# Interface review of a minibinder against a Bacillales serine/threonine protein phosphatase

The target was a serine/threonine protein phosphatase from Bacillales, a type of enzyme that removes phosphate groups from proteins.

Target sequence: MSKRTFVISDIHGCHDEFNKLLKECGYNSKTDHLILLGDYVDRGFKSKEVVSQVMKLVYEDDAIALRGNHDQMFLDIFSDEPDDYLFLHNGGISTIESYCGLNWFEGYQGFDYMRYLQAKEFILKHYTNHIQFLRSLRCHYEDDNHIYVHAGLHPMYENWKEQPAEHFIWIRDIFLNNKTSVDKMVVFGHTPTVNLHNSAEVWFSEEKIGIDGGCVFGYKLNCLEIIEGSYNTHSVDSRLKRDD

Starting binder, a three-helix design of 67 residues: MSEKEKGKYEVILLMARVDRFRRAGYSKEDLERAYKVWKFAKKKGWLKYLTSEERKLVKKALKKREE

Predicted structure:
Amino acid sequence: MSKRTFVISDIHGCHDEFNKLLKECGYNSKTDHLILLGDYVDRGFKSKEVVSQVMKLVYEDDAIALRGNHDQMFLDIFSDEPDDYLFLHNGGISTIESYCGLNWFEGYQGFDYMRYLQAKEFILKHYTNHIQFLRSLRCHYEDDNHIYVHAGLHPMYENWKEQPAEHFIWIRDIFLNNKTSVDKMVVFGHTPTVNLHNSAEVWFSEEKIGIDGGCVFGYKLNCLEIIEGSYNTHSVDSRLKRDD
Amino acid sequence: MSEKEKGKYEVILLMARVDRFRRAGYSKEDLERAYKVWKFAKKKGWLKYLTSEERKLVKKALKKREE
């Protein structure tokens, strides 16, 4: 029997949907490959639980986990020159609350900015292993027929691996609107498929497969199944409310 | 931390928490705290650190207090 590869992206703290999808696909860690394209944190409510589960999948089941831009933004709040504003503008508060508790701010008598700084200290002290895990993540993965990446590839680079790492996790229109420089199918997340073809379903093109179903925005969590050069898709509906 | 930075953090945290409430449903306690922070930030002139869209988002969410 040929080995199946499952690809999932942009979980964004949707822990229940992630587990439901793995069950729906029939994922078996002994027989199947799992590739996760990044954005485990932010916006959804169970970012900590998703990171814990991804760590287990990587360490115990040999899953491949890639880094997304939201994972990098989370890492960057702990750097010597933190970019807290970018993180907080992009749904990072939900990640903070998953690690620190939903009532972290409510019981505090001082200003919220002081409590936020205490949250950073708390996470570094008690969840160092999560931070170290996320720092260890690659930005791309390659098999015989596919390149897996969170966001995409800039088409100017004949050696696609030599571009700045920011492209792999942040790129949009330059990747989406131009032919790639590579011979392999590029499987990516980051840009929700509703923005690509007005559907939360997986988007297929000649050289690109977009799988981000916008689960945290109330649409779907998608899984791409790859077996013997054929593609199947699986999905679960989001439990979250759509934006107005 | 400068007063400008304190103001920016405070209103960005307000916006971020309110955006989270909108997605998940609102608790009364969250809305009351958010409203207090909004009023204080308005008096301090800190709301200028939010975009027009972000201020609109917060105001829309704060209307839920009245329900």

The site combined helices and loops. The target's helices supplied Y85, L88, H89, I93 and Y113, along with the acidic D84 and E97. Its loops supplied F45, the stretch from F105 to F111, F217, and L240, K241 and D243 near the C-terminus. The starting binder met this surface mainly through helix 1, with further contacts from helix 2.

All structures and outcomes here were computed, so each verdict reflects a modelled interface and not a laboratory measurement. Each variant made one substitution in the running best and was compared with it.

## The end of helix 1 and neighbouring helix 2

The first variant carried R20N, late in helix 1. The binder's R20 had rested against the target's F45 and E97, forming a salt bridge with the latter. The substitution was predicted to boost binding and was carried forward. N20 hydrogen-bonded to E97 and touched I93, while the binder's E10 and A16 gained contacts with the target's Y113 and L88, respectively. A compact polar side chain may have let the helix settle more closely, outweighing the lost salt bridge.

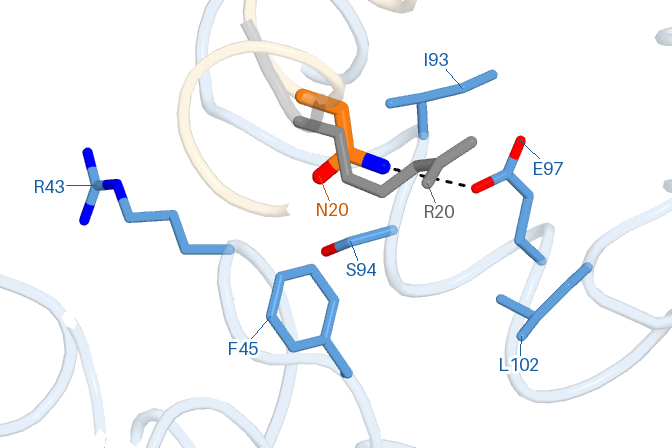
R20N is shown with the old side chain in gray, the new one in orange and target residues, including F45, I93 and E97, in blue. Dashes in these pictures mark polar contacts in a single prediction; the text follows the consensus of the predictions, so the two can differ.

A34V changed a helix 2 residue that had no consistent contact with the target. The variant was a better predicted binder, making R20N/A34V the running best. V34 made no lasting contact either, but the binder shifted on the site. Its Y9 left the target's D84 and gained L88 and F111, its E10 met G110, and its K6 lost Y113. The larger, branched valine may have acted indirectly by altering how the binder's helices packed, although the contacts did not establish this.

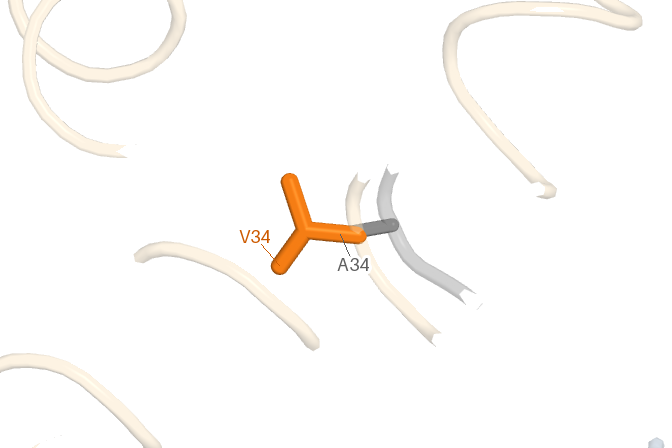
A34V is shown with the old binder laid onto the new pose and no target residue near enough to draw.

## The target-facing side of helix 1

R23E reversed a charge at the end of helix 1. The binder's R23 had lain against the target's F217 and L240, hydrogen-bonded to the F217 backbone and shared a main-chain hydrogen bond with K241. Predicted binding was far weaker, and arginine stayed. E23 touched F45 and L240 and formed a salt bridge with the target's R239, but the links to F217 and K241 disappeared, and the binder's A24 came off F45. The new charge pair apparently could not replace arginine's fit against these loops.

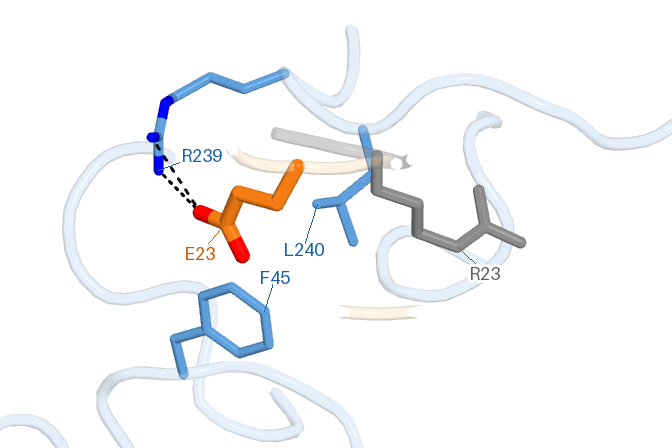
R23E is shown near the target's F45, R239 and L240, with the old binder laid onto the new pose.

I12Y placed an aromatic ring in the middle of helix 1, where isoleucine had nestled among the target's Y85, L88 and H89. It was expected to reduce affinity sharply and was not kept. Y12 still touched L88 and H89 but lost Y85. Elsewhere, the binder's L13 gained the target's I93 and F105, and its F21 reached L102. Tyrosine probably fitted poorly in a space suited to a branched aliphatic group, and the added contacts did not compensate.

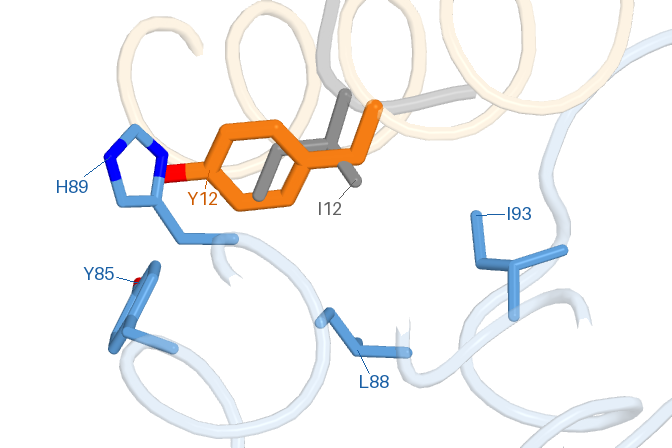
I12Y is shown among the target's Y85, L88, H89 and I93.

Earlier in the helix, E10H replaced a glutamate that lay against the target's G110 and hydrogen-bonded to the backbone of F111. Predicted binding was essentially unchanged, so the running best kept E10. Histidine reproduced both interactions, suggesting that this contact with the target's main chain did not need a negative charge.

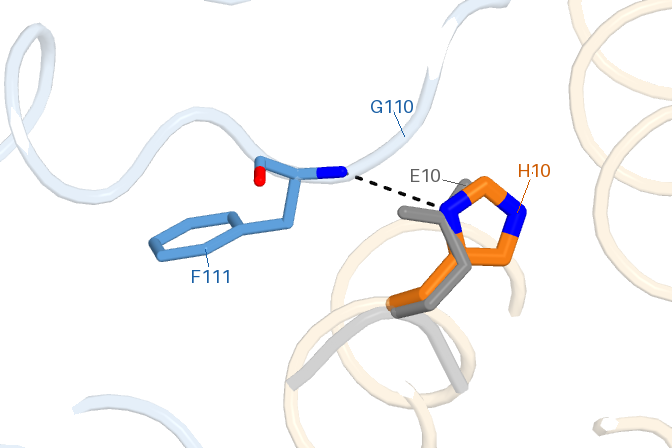
E10H is shown beside the target's G110 and F111.

N20Y returned to position 20, where asparagine, in the pose of the running best, touched the target's F45 and hydrogen-bonded to S94. The variant was a poorer predicted binder and was set aside. Y20 kept F45 and reached L102, but the S94 bond was lost, as was a salt bridge from the binder's R17 to the target's E106. Together with R20N, this suggested that a small polar residue suited the position better than a long or bulky one.

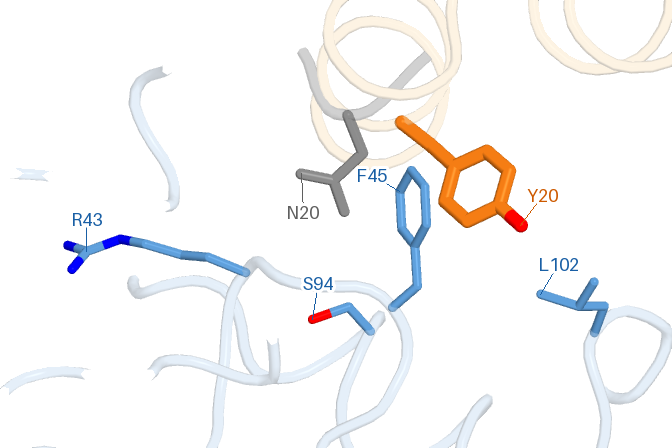
N20Y is shown with the target's R43, F45, S94 and L102.

R17K exchanged one positive side chain for another in helix 1, where arginine had formed salt bridges with the target's E97 and E106. The substitution was predicted to impair binding, and R17 was retained. Lysine paired with E97 alone. Arginine's broad guanidinium group can engage carboxylates in several directions, and lysine's smaller charged tip probably could not span the same gap.

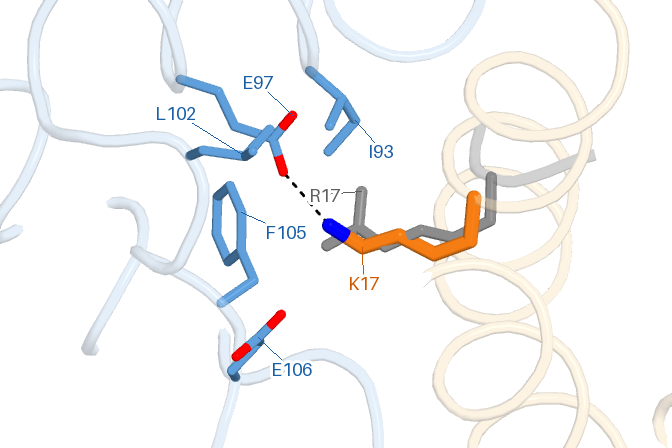
R17K is shown with nearby target residues, including E97, F105 and E106.

## The connecting loop and the rim of the interface

Y26E lay in the loop between the binder's first two helices, where tyrosine had made no persistent contact with the target. It was expected to enhance affinity, and R20N/A34V/Y26E became the running best. E26 formed a salt bridge with the target's K241, while the binder's R33 lost contact with the target's E106. The likely benefit came from placing a complementary charge near an available lysine, which drew an unengaged position into the interface.

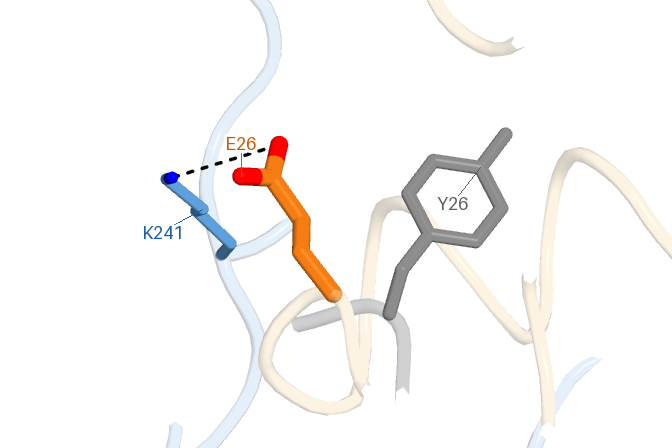
Y26E is shown beside the target's K241.

In helix 2, F40N replaced a phenylalanine that leaned on the target's Q109 and G110. Predicted binding stayed about the same, and the substitution was not adopted. N40 only grazed those residues, and the binder's R23 lost its packing against the target's L240. The ring's contact with this polar, glycine-containing stretch seemed to contribute little.

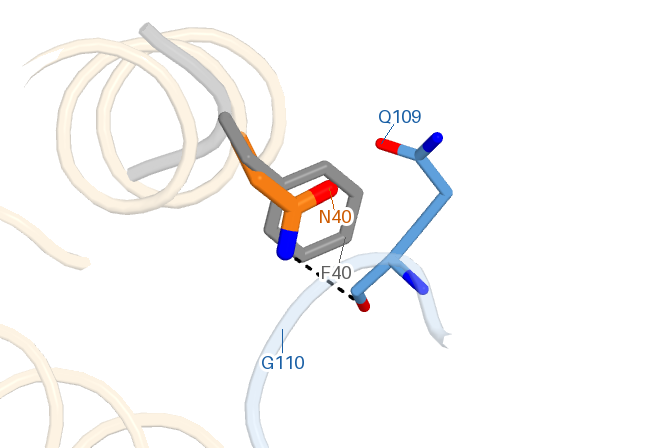
F40N is shown next to the target's Q109 and G110.

K8R altered a residue early in helix 1 that only brushed the target's Y85. The variant was a comparable predicted binder, and K8 remained. Arginine made the same marginal contact, so both side chains probably sat too far toward the rim for their differences to matter.

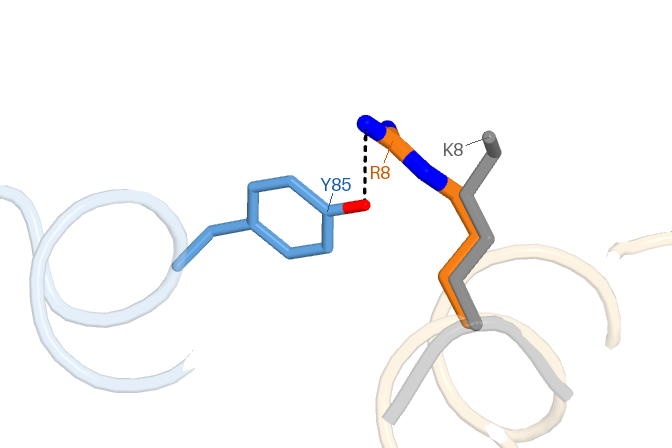
K8R is shown near the target's Y85.

## Helix 1 against the target's loops and helices

R23F put a hydrophobic ring at the end of helix 1. In the running best, R23 touched the target's L240 and shared a main-chain hydrogen bond with K241. The substitution was predicted to diminish binding and was dropped. F23 preserved the hydrogen bond, which involved no side-chain atoms, but lost L240. A rigid ring may have been unable to follow the path of arginine's long, flexible chain. Lost charge could also have mattered, since F40N had removed the L240 contact with little predicted effect.

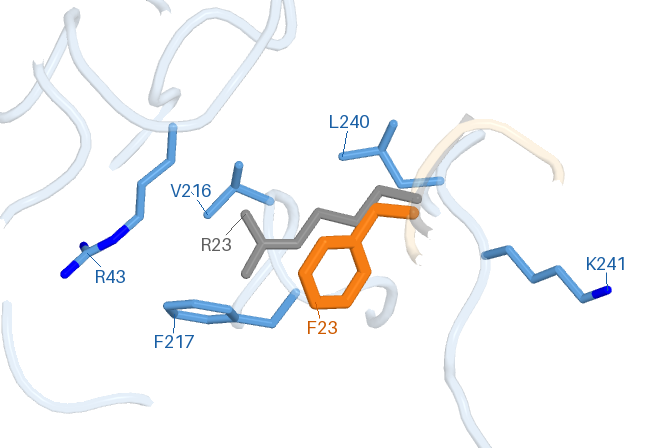
R23F is shown with target residues including F217, L240 and K241.

E10Q removed the charge but kept the shape of the binder glutamate that contacted the target's G110 and the F111 backbone. Expected affinity hardly moved, and the running best stood. Glutamine made the same packing contact and hydrogen bond, again suggesting that the charge was dispensable.

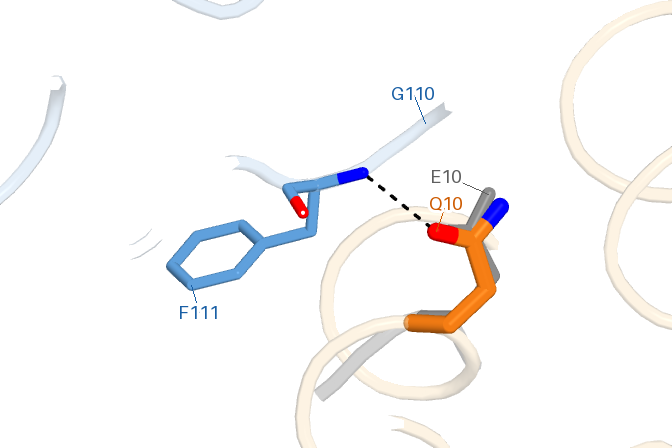
E10Q is shown against the target's G110 and F111.

E10S shortened that same side chain beside the target's G110 and F111. It was predicted to leave binding much as it was and was not carried forward. Serine kept the hydrogen bond to the F111 backbone but no longer rested on G110. The binder's Y9 gained a hydrogen bond to the backbone of the target's Y85 and lost contact with Y113. Position 10 thus appeared tolerant of size as well as charge. Every residue tried there kept the F111 bond, so its importance remained untested.

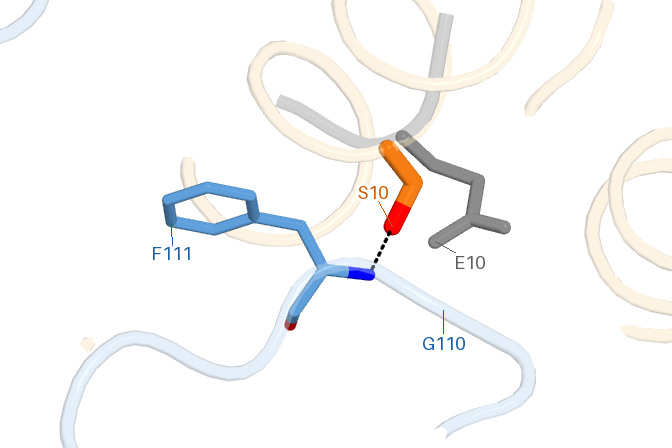
E10S is shown with the target's G110 and F111.

I12H introduced a polar ring where the binder's isoleucine had contacted the target's Y85, L88 and H89. The variant was a much poorer predicted binder, and I12 was kept. The complex could not be modelled reliably, leaving no new contacts to interpret. Since histidine is smaller than tyrosine, bulk alone seemed unlikely to explain both results. The patch more plausibly preferred an aliphatic side chain to a flat ring bearing polar atoms.

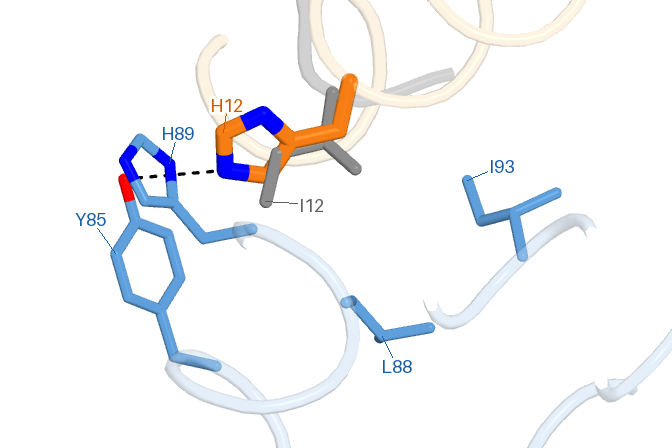
I12H is shown with the target's Y85, L88, H89 and I93.

R23E was then tried with E26 present, replacing the arginine that touched the target's L240 and bonded through its backbone to K241. It was predicted to impair binding severely, and R23 stayed. The binder shifted, and E23 formed a salt bridge with the target's R43 in place of the former contacts. In both backgrounds, glutamate had found a positive partner while the K241 backbone bond was lost. Phenylalanine had kept that bond, which may explain its smaller penalty.

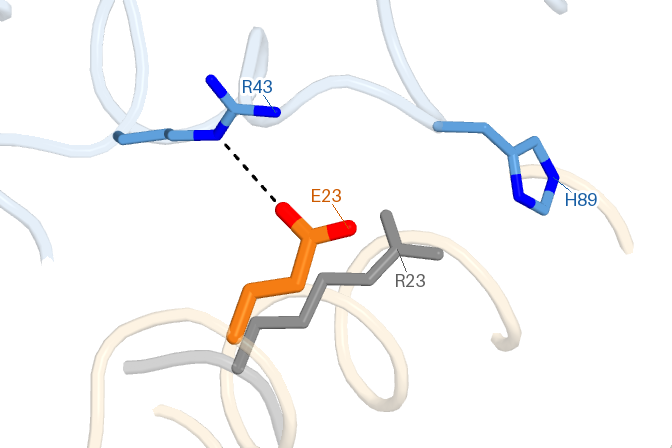
R23E is shown with the target's R43 and H89, with the old binder laid onto the new pose.

R17W placed a large, neutral aromatic residue where the binder's arginine had paired with the target's E97 and E106. Predicted binding was about equal, so R17 was retained. Tryptophan hydrogen-bonded to E97 and lay against F105 and E106. The binder's I12 also gained the target's I93, its L13 gained F105, and its R23 bonded to the F217 backbone. These interactions may have offset the lost salt bridges. Unlike lysine, tryptophan still reached both glutamates, suggesting that coverage of this patch mattered more than charge alone.

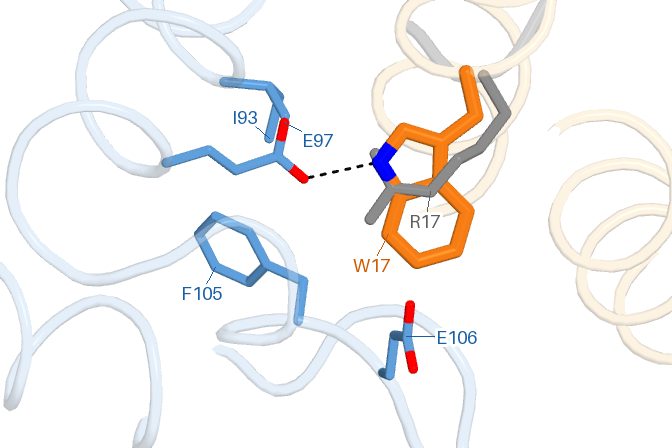
R17W is shown among the target's I93, E97, F105 and E106.

## The interface as a whole

The best design overall was R20N/A34V/Y26E, a far better predicted binder than the start, with a confidently modelled interface.

Final sequence: MSEKEKGKYEVILLMARVDNFRRAGESKEDLERVYKVWKFAKKKGWLKYLTSEERKLVKKALKKREE

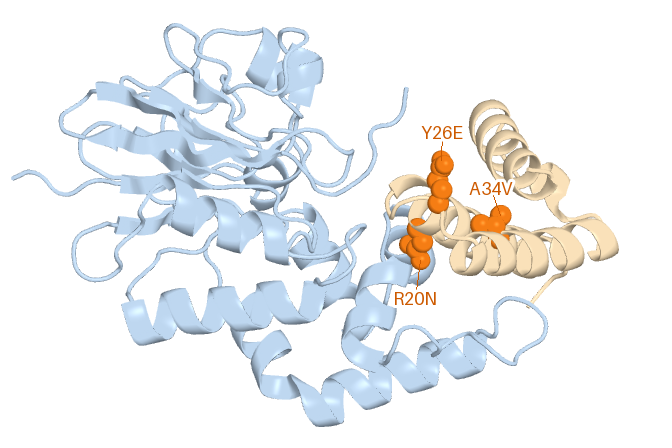
The whole final complex is shown with the target in pale blue, the binder in pale orange and the side chains that differ from the start as orange spheres.

The predictions favored a binder that laid helix 1 along the target's hydrophobic surface. The binder's Y9 contacted the target's Y85, L88, F111 and Y113, its L13 met F111, and its A16 met I93. Its R22 also paired with the target's D243, although none of these binder positions was varied.

Among the positions tested, the predictions favored a branched aliphatic residue at 12 against Y85, L88 and H89, and a side chain at 17 broad enough to reach both E97 and E106, either arginine or tryptophan. They also favored a compact polar residue at 20 beside F45, arginine at 23 along the target's C-terminal loop, an acidic residue at 26 facing K241, and valine over alanine at 34, outside the direct interface. Positions 8, 10 and 40 tolerated the substitutions tried. The choices to avoid, on these predictions, were lysine at 17, arginine or tyrosine at 20, phenylalanine at 23 and, most of all, tyrosine or histidine at 12 and glutamate at 23.